User: The target is the ribosomal processing cysteine protease Prp from an unclassified Veillonella.

Target sequence: MTHIDVKRNRLGQIVECYFRGHAEAGPYGEDIVCAAISMLSQTSILGLHEVAKQSMEYHIEDGELDILLSEPITERGQTILETMLLGIKNVADQYSDFVRVSEQ

Starting nanobody, numbered sequentially along the chain: QVKLEESGGGSVQAGGSLRLSCAASGHTENIFYMGWFRQVPGKEREGVARITRRSGRTWYADSVRDRFTISQDNAKNTVYLQMNSLKLEDTAIYYCTLRSAVRGPLREGPSVWGQGTQVTVSS

Modelled complex:
Amino acid sequence: MTHIDVKRNRLGQIVECYFRGHAEAGPYGEDIVCAAISMLSQTSILGLHEVAKQSMEYHIEDGELDILLSEPITERGQTILETMLLGIKNVADQYSDFVRVSEQ
Amino acid sequence: QVKLEESGGGSVQAGGSLRLSCAASGHTENIFYMGWFRQVPGKEREGVARITRRSGRTWYADSVRDRFTISQDNAKNTVYLQMNSLKLEDTAIYYCTLRSAVRGPLREGPSVWGQGTQVTVSS
């Protein structure tokens, strides 16, 4: 099971994202879910840094990814992160036993 | 470049408590999280607890979740591990660890490890 935890500030802006765990699936399902989540999350980091110029910090290690935004929160950064969430939720709809999204 | 120094280890009877400390020194501006691993001789290191510097978000291994508490004092670049209701199986070398934040191109940030502090729980 892959868990994605999203924290929003009082303005509804995404400020923190936490990715944990490993998709629990057969060899085929596990590969697809892991690849989809990794592509969405890592592409979003690149977009935040290179396209949105959103100040942030992150860490990546085996089975984990944390993204923390810094002020100011940019509209371009939010567009990237909301698009990422749409993609993750679409994967979760197709593979509901392997992906869970929690929002705060 | 960053140095970790653990303290607070020692011997205690089962059911007792200890508090570990880990101070980071040197170039500490790039800390993402600090935390603790432990190792029983002949076994692999296992994660115990950690805390994200900026957010304060914590994580605990299932084996310690209701007994151990991690906290931080960012002014001192120090994290603490309060270990309560200690069991024989908590006997291990406890290592402080630190993961660096990344703010640039996509990569894994480096990690740093302390030299370890012994915790011994006896009956």
């Amino acid at each position: 099971m892959t868990h994605i935890d999203v924290k929003r500030n009082r303005l509804g802006q995404i400020v923190e994202c936490y990715f944990r765990g490993h998709a629990e699936a057969g060899p085929y399902g596990e590969d697809i879910v892991c690849a989809a989540i990794s592509m969405l999350s890592q592409t979003s980091i690149l977009g935040l840094h290179e396209v949105a110029k959103q100040s942030m910090e992150y860490h990546i290690e085996d089975g984990e990814l944390d993204i923390l935004l810094s002020e100011p929160i940019t509209e371009r950064g939010q567009t990237i992160l909301e698009t990422m969430l749409l993609g993750i939720k679409n994967v979760a709809d197709q593979y509901s036993d392997f992906v869970r999204v929690s929002e705060q | 470049q960053v140095k970790l120094e653990e303290s607070g280890g020692g011997s205690v009877q089962a059911g007792g408590s200890l508090r570990l400390s880990c101070a980071a020194s040197g170039h500490t501006e790039n800390i993402f999280y600090m935390g603790w691993f432990r190792q029983v001789p002949g076994k692999e290191r296992e994660g115990v607890a950690r805390i994200t510097r900026r957010s304060g978000r914590t994580w605990y291994a299932d084996s310690v979740r209701d007994r151990f508490t991690i906290s931080q004092d960012n002014a001192k670049n120090t994290v603490y591990l309060q270990m309560n209701s200690l069991k024989l199986e908590d006997t291990a070398i406890y290592y402080c660890t630190l993961r660096s934040a990344v703010r640039g191109p996509l990569r894994e940030g480096p990690s740093v490890w302390g030299q370890g502090t012994q915790v011994t729980v006896s009956s």

Advisor: All structures and binding outcomes here come from computation rather than measurement.

User: Does the nanobody mutant with Val102His and Glu108Leu outperform the starting sequence at binding?

Advisor: No, it is predicted to underperform badly. In the binder's CDR3, Val102 rests against target Tyr58 and shares a backbone hydrogen bond with it, while Glu108 lies against target Glu61. The mutant cannot be placed reliably on the target, and neither substitution can be blamed alone. The start remains the parent sequence.

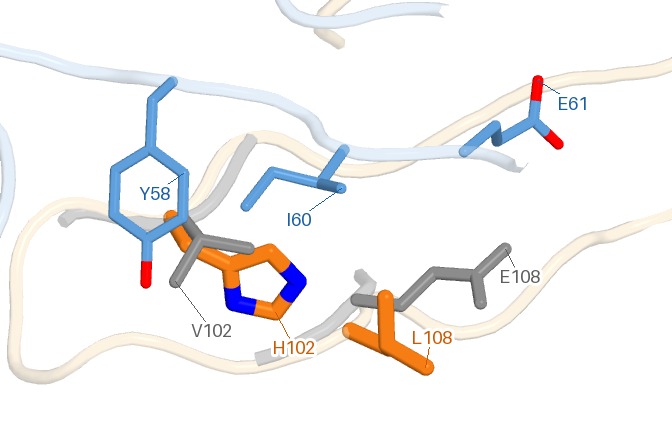
Val102His and Glu108Leu, with old side chains in gray, new ones in orange, and target Tyr58, Ile60 and Glu61 in blue. These views use one predicted model apiece and draw its polar contacts as dashes; the text goes by what most predictions agree on, which may be fewer bonds.

User: Is Arg103Leu predicted to be an improvement on the parent sequence?

Advisor: No, a large step backward. Arg103 in CDR3 lies along target Glu57 and forms a salt bridge with it. Leucine cannot pair with that charge, which may be why no dependable binding mode emerges.

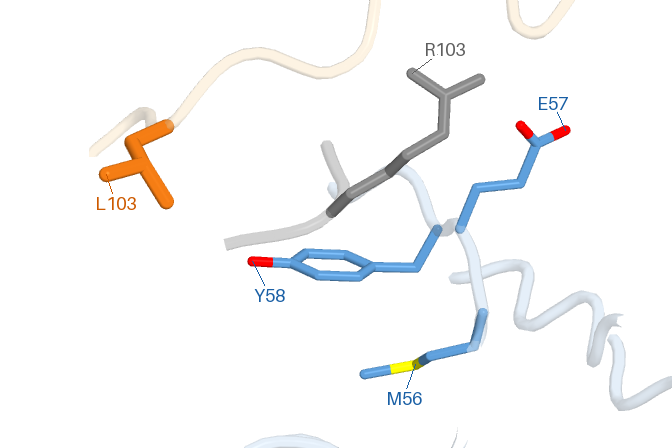
Arg103Leu overlaid on the parent's pose, beside target Met56, Glu57 and Tyr58.

User: Does Ser100Val make the nanobody bind better?

Advisor: No, predicted binding is far worse. Ser100 in CDR3 only grazes target His59, yet valine leaves the binder's placement uncertain. So faint a contact does not explain the loss.

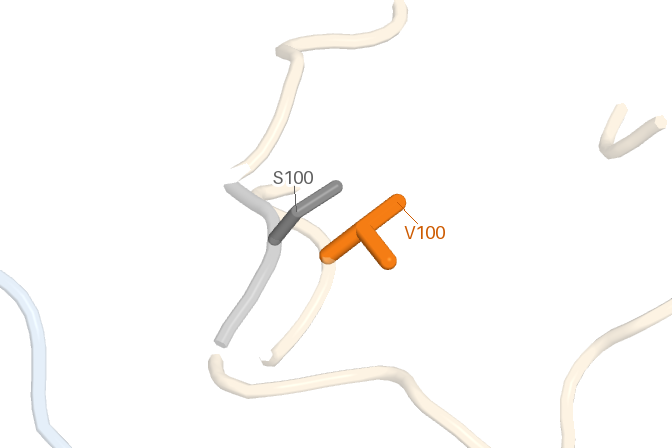
Ser100Val, with no target residue near enough to draw.

User: Does Arg50Leu do anything to binding at all?

Advisor: Yes, it greatly weakens modelled binding. Arg50 in CDR2 forms salt bridges with target Glu61 and Glu64, despite sitting near the target's positive Arg20. The mutant has no convincing fit, suggesting that those bridges outweigh any repulsion.

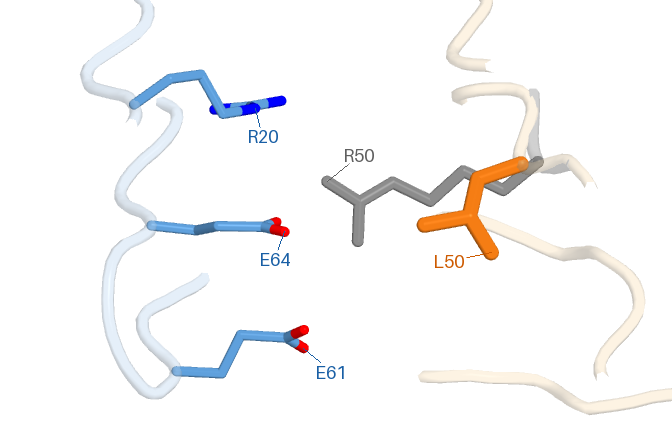
Arg50Leu overlaid on the parent's pose, beside target Arg20, Glu61 and Glu64.

User: Is the effect of Arg57Tyr on affinity positive, negative or null?

Advisor: Positive, by prediction. Arg57 in CDR2 makes a salt bridge with target Asp5 and leans on Tyr18. Tyrosine packs against both and hydrogen-bonds to target Asp5 and Arg20. A neutral, polar ring probably suits this patch of mixed charges.

Elsewhere, binder Trp59 now meets target Arg20. Binder Arg54 gains a salt bridge to target Glu57 but loses its hydrogen bond to the Leu68 backbone, and binder Leu106 stops packing against target Tyr58. This mutant becomes the parent sequence.

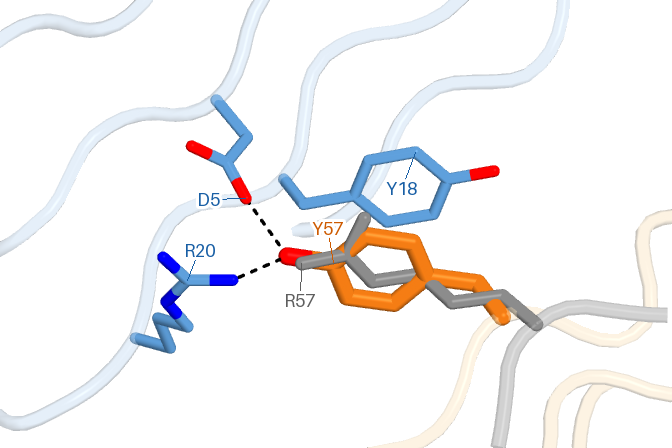
Arg57Tyr with target Asp5, Tyr18 and Arg20.

User: Do Gly104Gln and Leu106Val together reduce the binder's hold on the target?

Advisor: Yes, the predicted hold is sharply reduced. In CDR3, the Gly104 backbone hydrogen-bonds to target Tyr58, and Leu106 sits against the target's hydrophobic Ile45, Leu46 and Ile60. The mutant has no trustworthy placement. The loop may need glycine's flexibility, leucine's reach, or both.

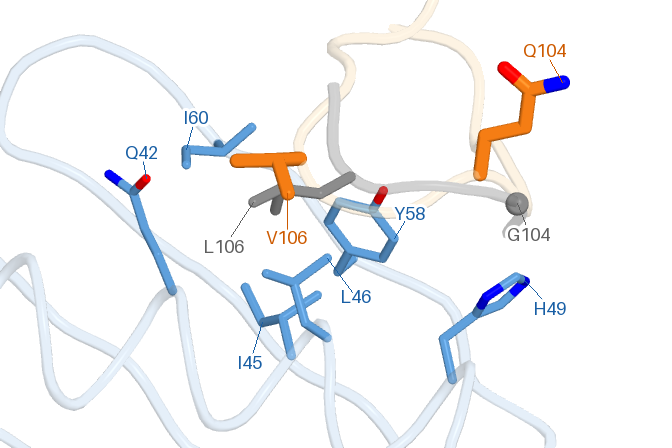
Gly104Gln and Leu106Val with target Ile45, Leu46, Tyr58 and Ile60.

User: Does Pro110Gly outperform the parent sequence?

Advisor: Yes, it is predicted to bind better. Pro110 in CDR3 has no lasting target contact, and glycine only brushes target His59. However, binder Tyr33 trades packing against target His59 for packing and a hydrogen bond with Glu64, and the binder's Ser100 backbone gains a hydrogen bond to target His59. Removing proline's rigid ring may let the loop settle differently. Gly110 joins Tyr57 in the parent sequence.

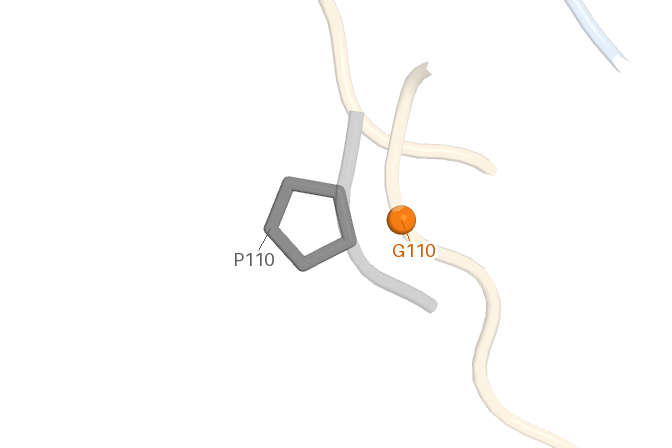
Pro110Gly, with no target residue near enough to draw.

User: Is the mutant with Glu29Asp and Glu108Tyr a predicted improvement?

Advisor: No, it is roughly equal. Position 29 in CDR1 makes no persistent target contact either way. Binder Glu108 touches target Ile60 and lies near the similarly charged Asp62, whereas tyrosine packs against target Ile60 and Glu61. Removing that like charge brings no evident gain in this pair, and neither substitution is kept.

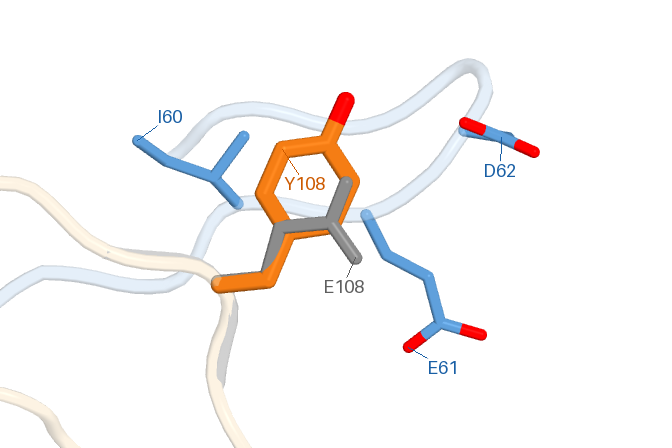
Glu108Tyr with target Ile60, Glu61 and Asp62.

User: Does Phe32Glu make binding better?

Advisor: No, computed binding is much worse. Phe32 in CDR1 nestles among target Glu57, Tyr58, His59, Asp66 and Leu68. Glutamate removes the broad ring and would bring negative charge near two acids, plausibly explaining why no reliable complex appears.

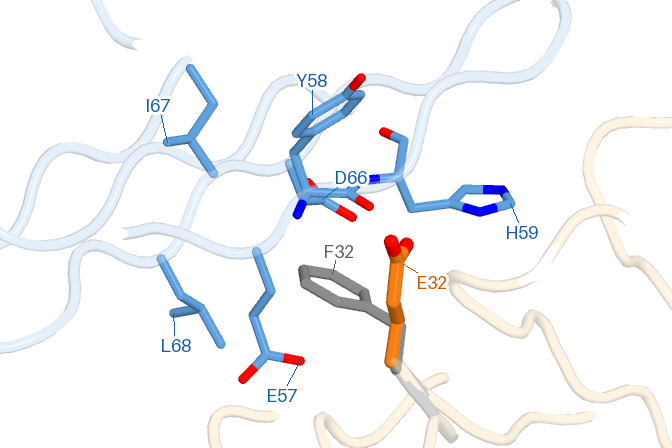
Phe32Glu overlaid on the parent's pose, among target Glu57, Tyr58, His59, Asp66 and Leu68.

User: Do Tyr57Phe and Pro105Phe together do anything to binding?

Advisor: Yes, they are predicted to weaken it severely. In the parent sequence, Tyr57 hydrogen-bonds to target Asp5 and packs against Asp5, Lys7 and Tyr18. Pro105 in CDR3 touches target His49, and its backbone hydrogen-bonds to target Tyr58. The mutant's position on the target is unresolved, so the missing hydroxyl, the bulky replacement for proline, or both could be responsible.

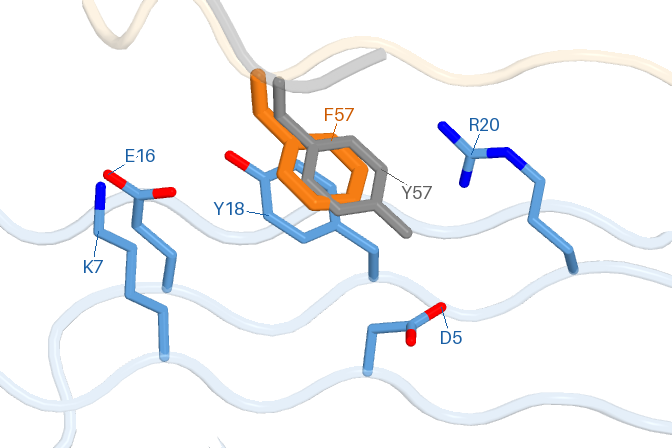
Tyr57Phe with target Asp5, Lys7, Glu16, Tyr18 and Arg20.

User: Is the effect of Tyr57Arg positive, negative or null?

Advisor: Negative for predicted affinity. Arginine restores the salt bridge to target Asp5 and still packs against Asp5 and Tyr18, but lacks tyrosine's contact with Lys7. Binder Tyr33 also loses its packing against target Glu64. This again suggests that a neutral ring suits a patch containing the target's Lys7 and Arg20, and Tyr57 stays.

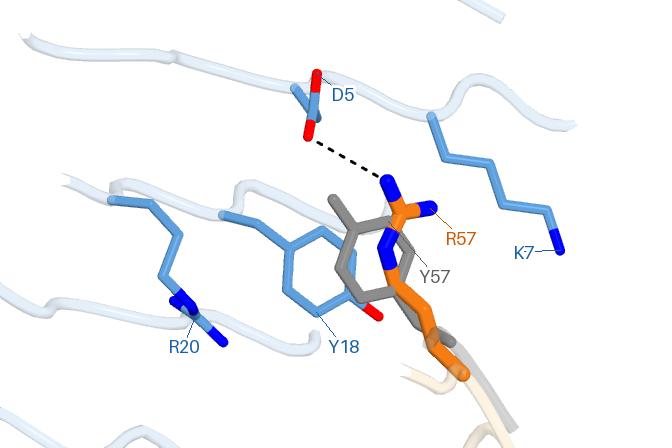
Tyr57Arg with target Asp5, Lys7, Tyr18 and Arg20.

User: Does Arg103Met loosen the binder's hold?

Advisor: Yes, the modelled hold is far weaker. Methionine keeps the packing against target Glu57 but cannot form the salt bridge. Binder Ala101 also loses contact with that glutamate, and binder Tyr33 loses its hydrogen bond and packing with target Glu64. Taken with the leucine mutant, this implies that position 103 needs charge as well as bulk.

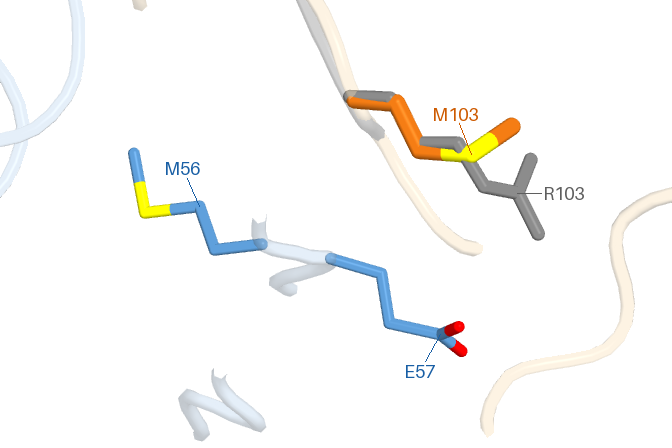
Arg103Met with target Met56 and Glu57.

User: Does the mutant with Ser100Glu and Glu108Arg outperform the parent sequence?

Advisor: Yes, it is expected to bind better. Binder position 100 keeps its backbone hydrogen bond to target His59. At 108, packing shifts from target Ile60 to Glu61, and the like-charge encounter with Asp62 becomes a salt bridge. That reversal is a plausible reason, though neither substitution is tested alone. Both enter the parent sequence.

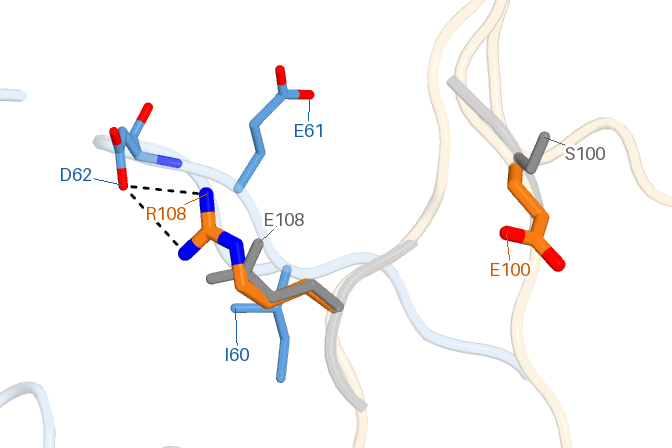
Ser100Glu and Glu108Arg with target Ile60, Glu61 and Asp62.

User: Is Ser111Tyr predicted to improve on the parent sequence?

Advisor: No, they are about level. Ser111 in CDR3 hydrogen-bonds to target Glu61, while tyrosine finds no stable partner. Backbone hydrogen bonds from binder Glu100 to target His59 and from binder Gly109 to target Ile60 also disappear. New packing may compensate, as binder Tyr33, Arg50 and Arg108 meet target His59, Glu64 and Ile60, respectively. Serine is retained.

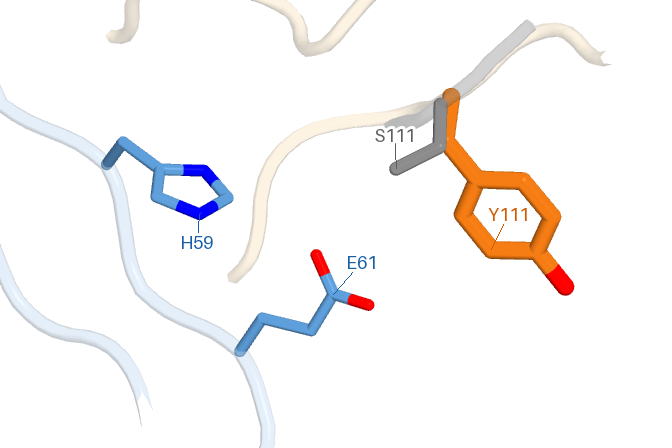
Ser111Tyr with target His59 and Glu61.

User: Does Arg99His make the nanobody bind better?

Advisor: No, predicted binding stays about the same. Arg99 in CDR3 packs against target His59 and Glu61 and forms salt bridges with Glu61 and Glu64. Histidine keeps the His59 contact and hydrogen-bonds to Glu61. Binder Tyr33 loses its packing against target Glu64, and binder Arg50 loses a salt bridge to target Asp66. The contacts do not explain why these losses cost so little. Arg99 stays.

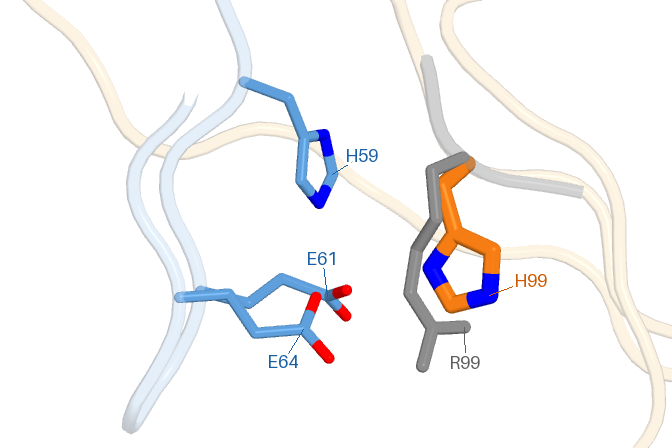
Arg99His with target His59, Glu61 and Glu64.

User: Do Arg108Gln and Ser111Thr together change binding at all?

Advisor: Yes, they weaken computed binding. Threonine preserves serine's hydrogen bond to target Glu61. Glutamine packs against target Ile60 instead of Glu61 and gives up the salt bridge to Asp62. The lost bridge seems the likelier cause, although threonine may contribute. Neither is kept.

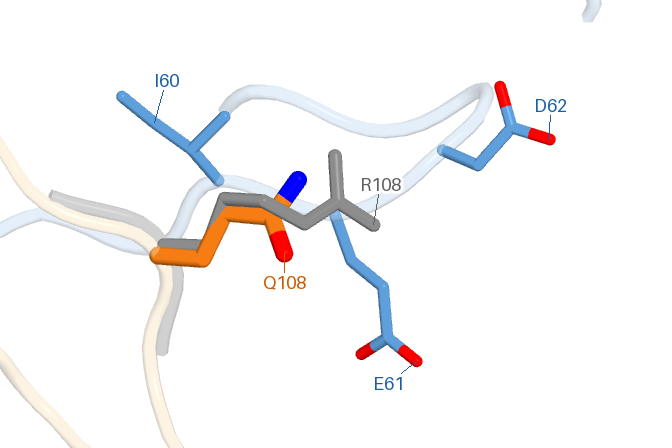
Arg108Gln with target Ile60, Glu61 and Asp62.

User: Which design is best overall?

Advisor: The one carrying Arg57Tyr, Ser100Glu, Glu108Arg and Pro110Gly. It is predicted to bind far better than the start, with a confidently modelled interface.

Final sequence: QVKLEESGGGSVQAGGSLRLSCAASGHTENIFYMGWFRQVPGKEREGVARITRRSGYTWYADSVRDRFTISQDNAKNTVYLQMNSLKLEDTAIYYCTLREAVRGPLRRGGSVWGQGTQVTVSS

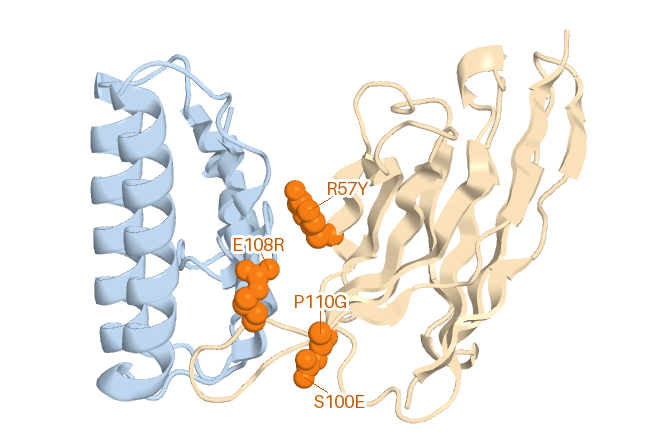
The final complex, with the target pale blue, the binder pale orange and the side chains that differ from the start as orange spheres.

User: What does this target want from a binder?

Advisor: The predictions favor positive side chains facing the target's acidic stretch from Glu57 to Asp66. In the final design, binder Arg103 pairs with target Glu57, Arg108 with target Asp62, and Arg50 with target Asp66. Arginine is not preferred everywhere, since histidine does about as well at binder position 99, and tyrosine does better at 57, where the target's charges are mixed.

They also favor the binder's aromatic Phe32 against the target's strands and a flexible glycine at 110. Paired substitutions suggest, less firmly, preserving binder Leu106 on the hydrophobic patch and binder Val102, Gly104 and Pro105, whose backbones bond to target Tyr58. On the binder, the predictions argue against hydrophobic replacements for Arg50 or Arg103, an acid at 32 and valine at 100.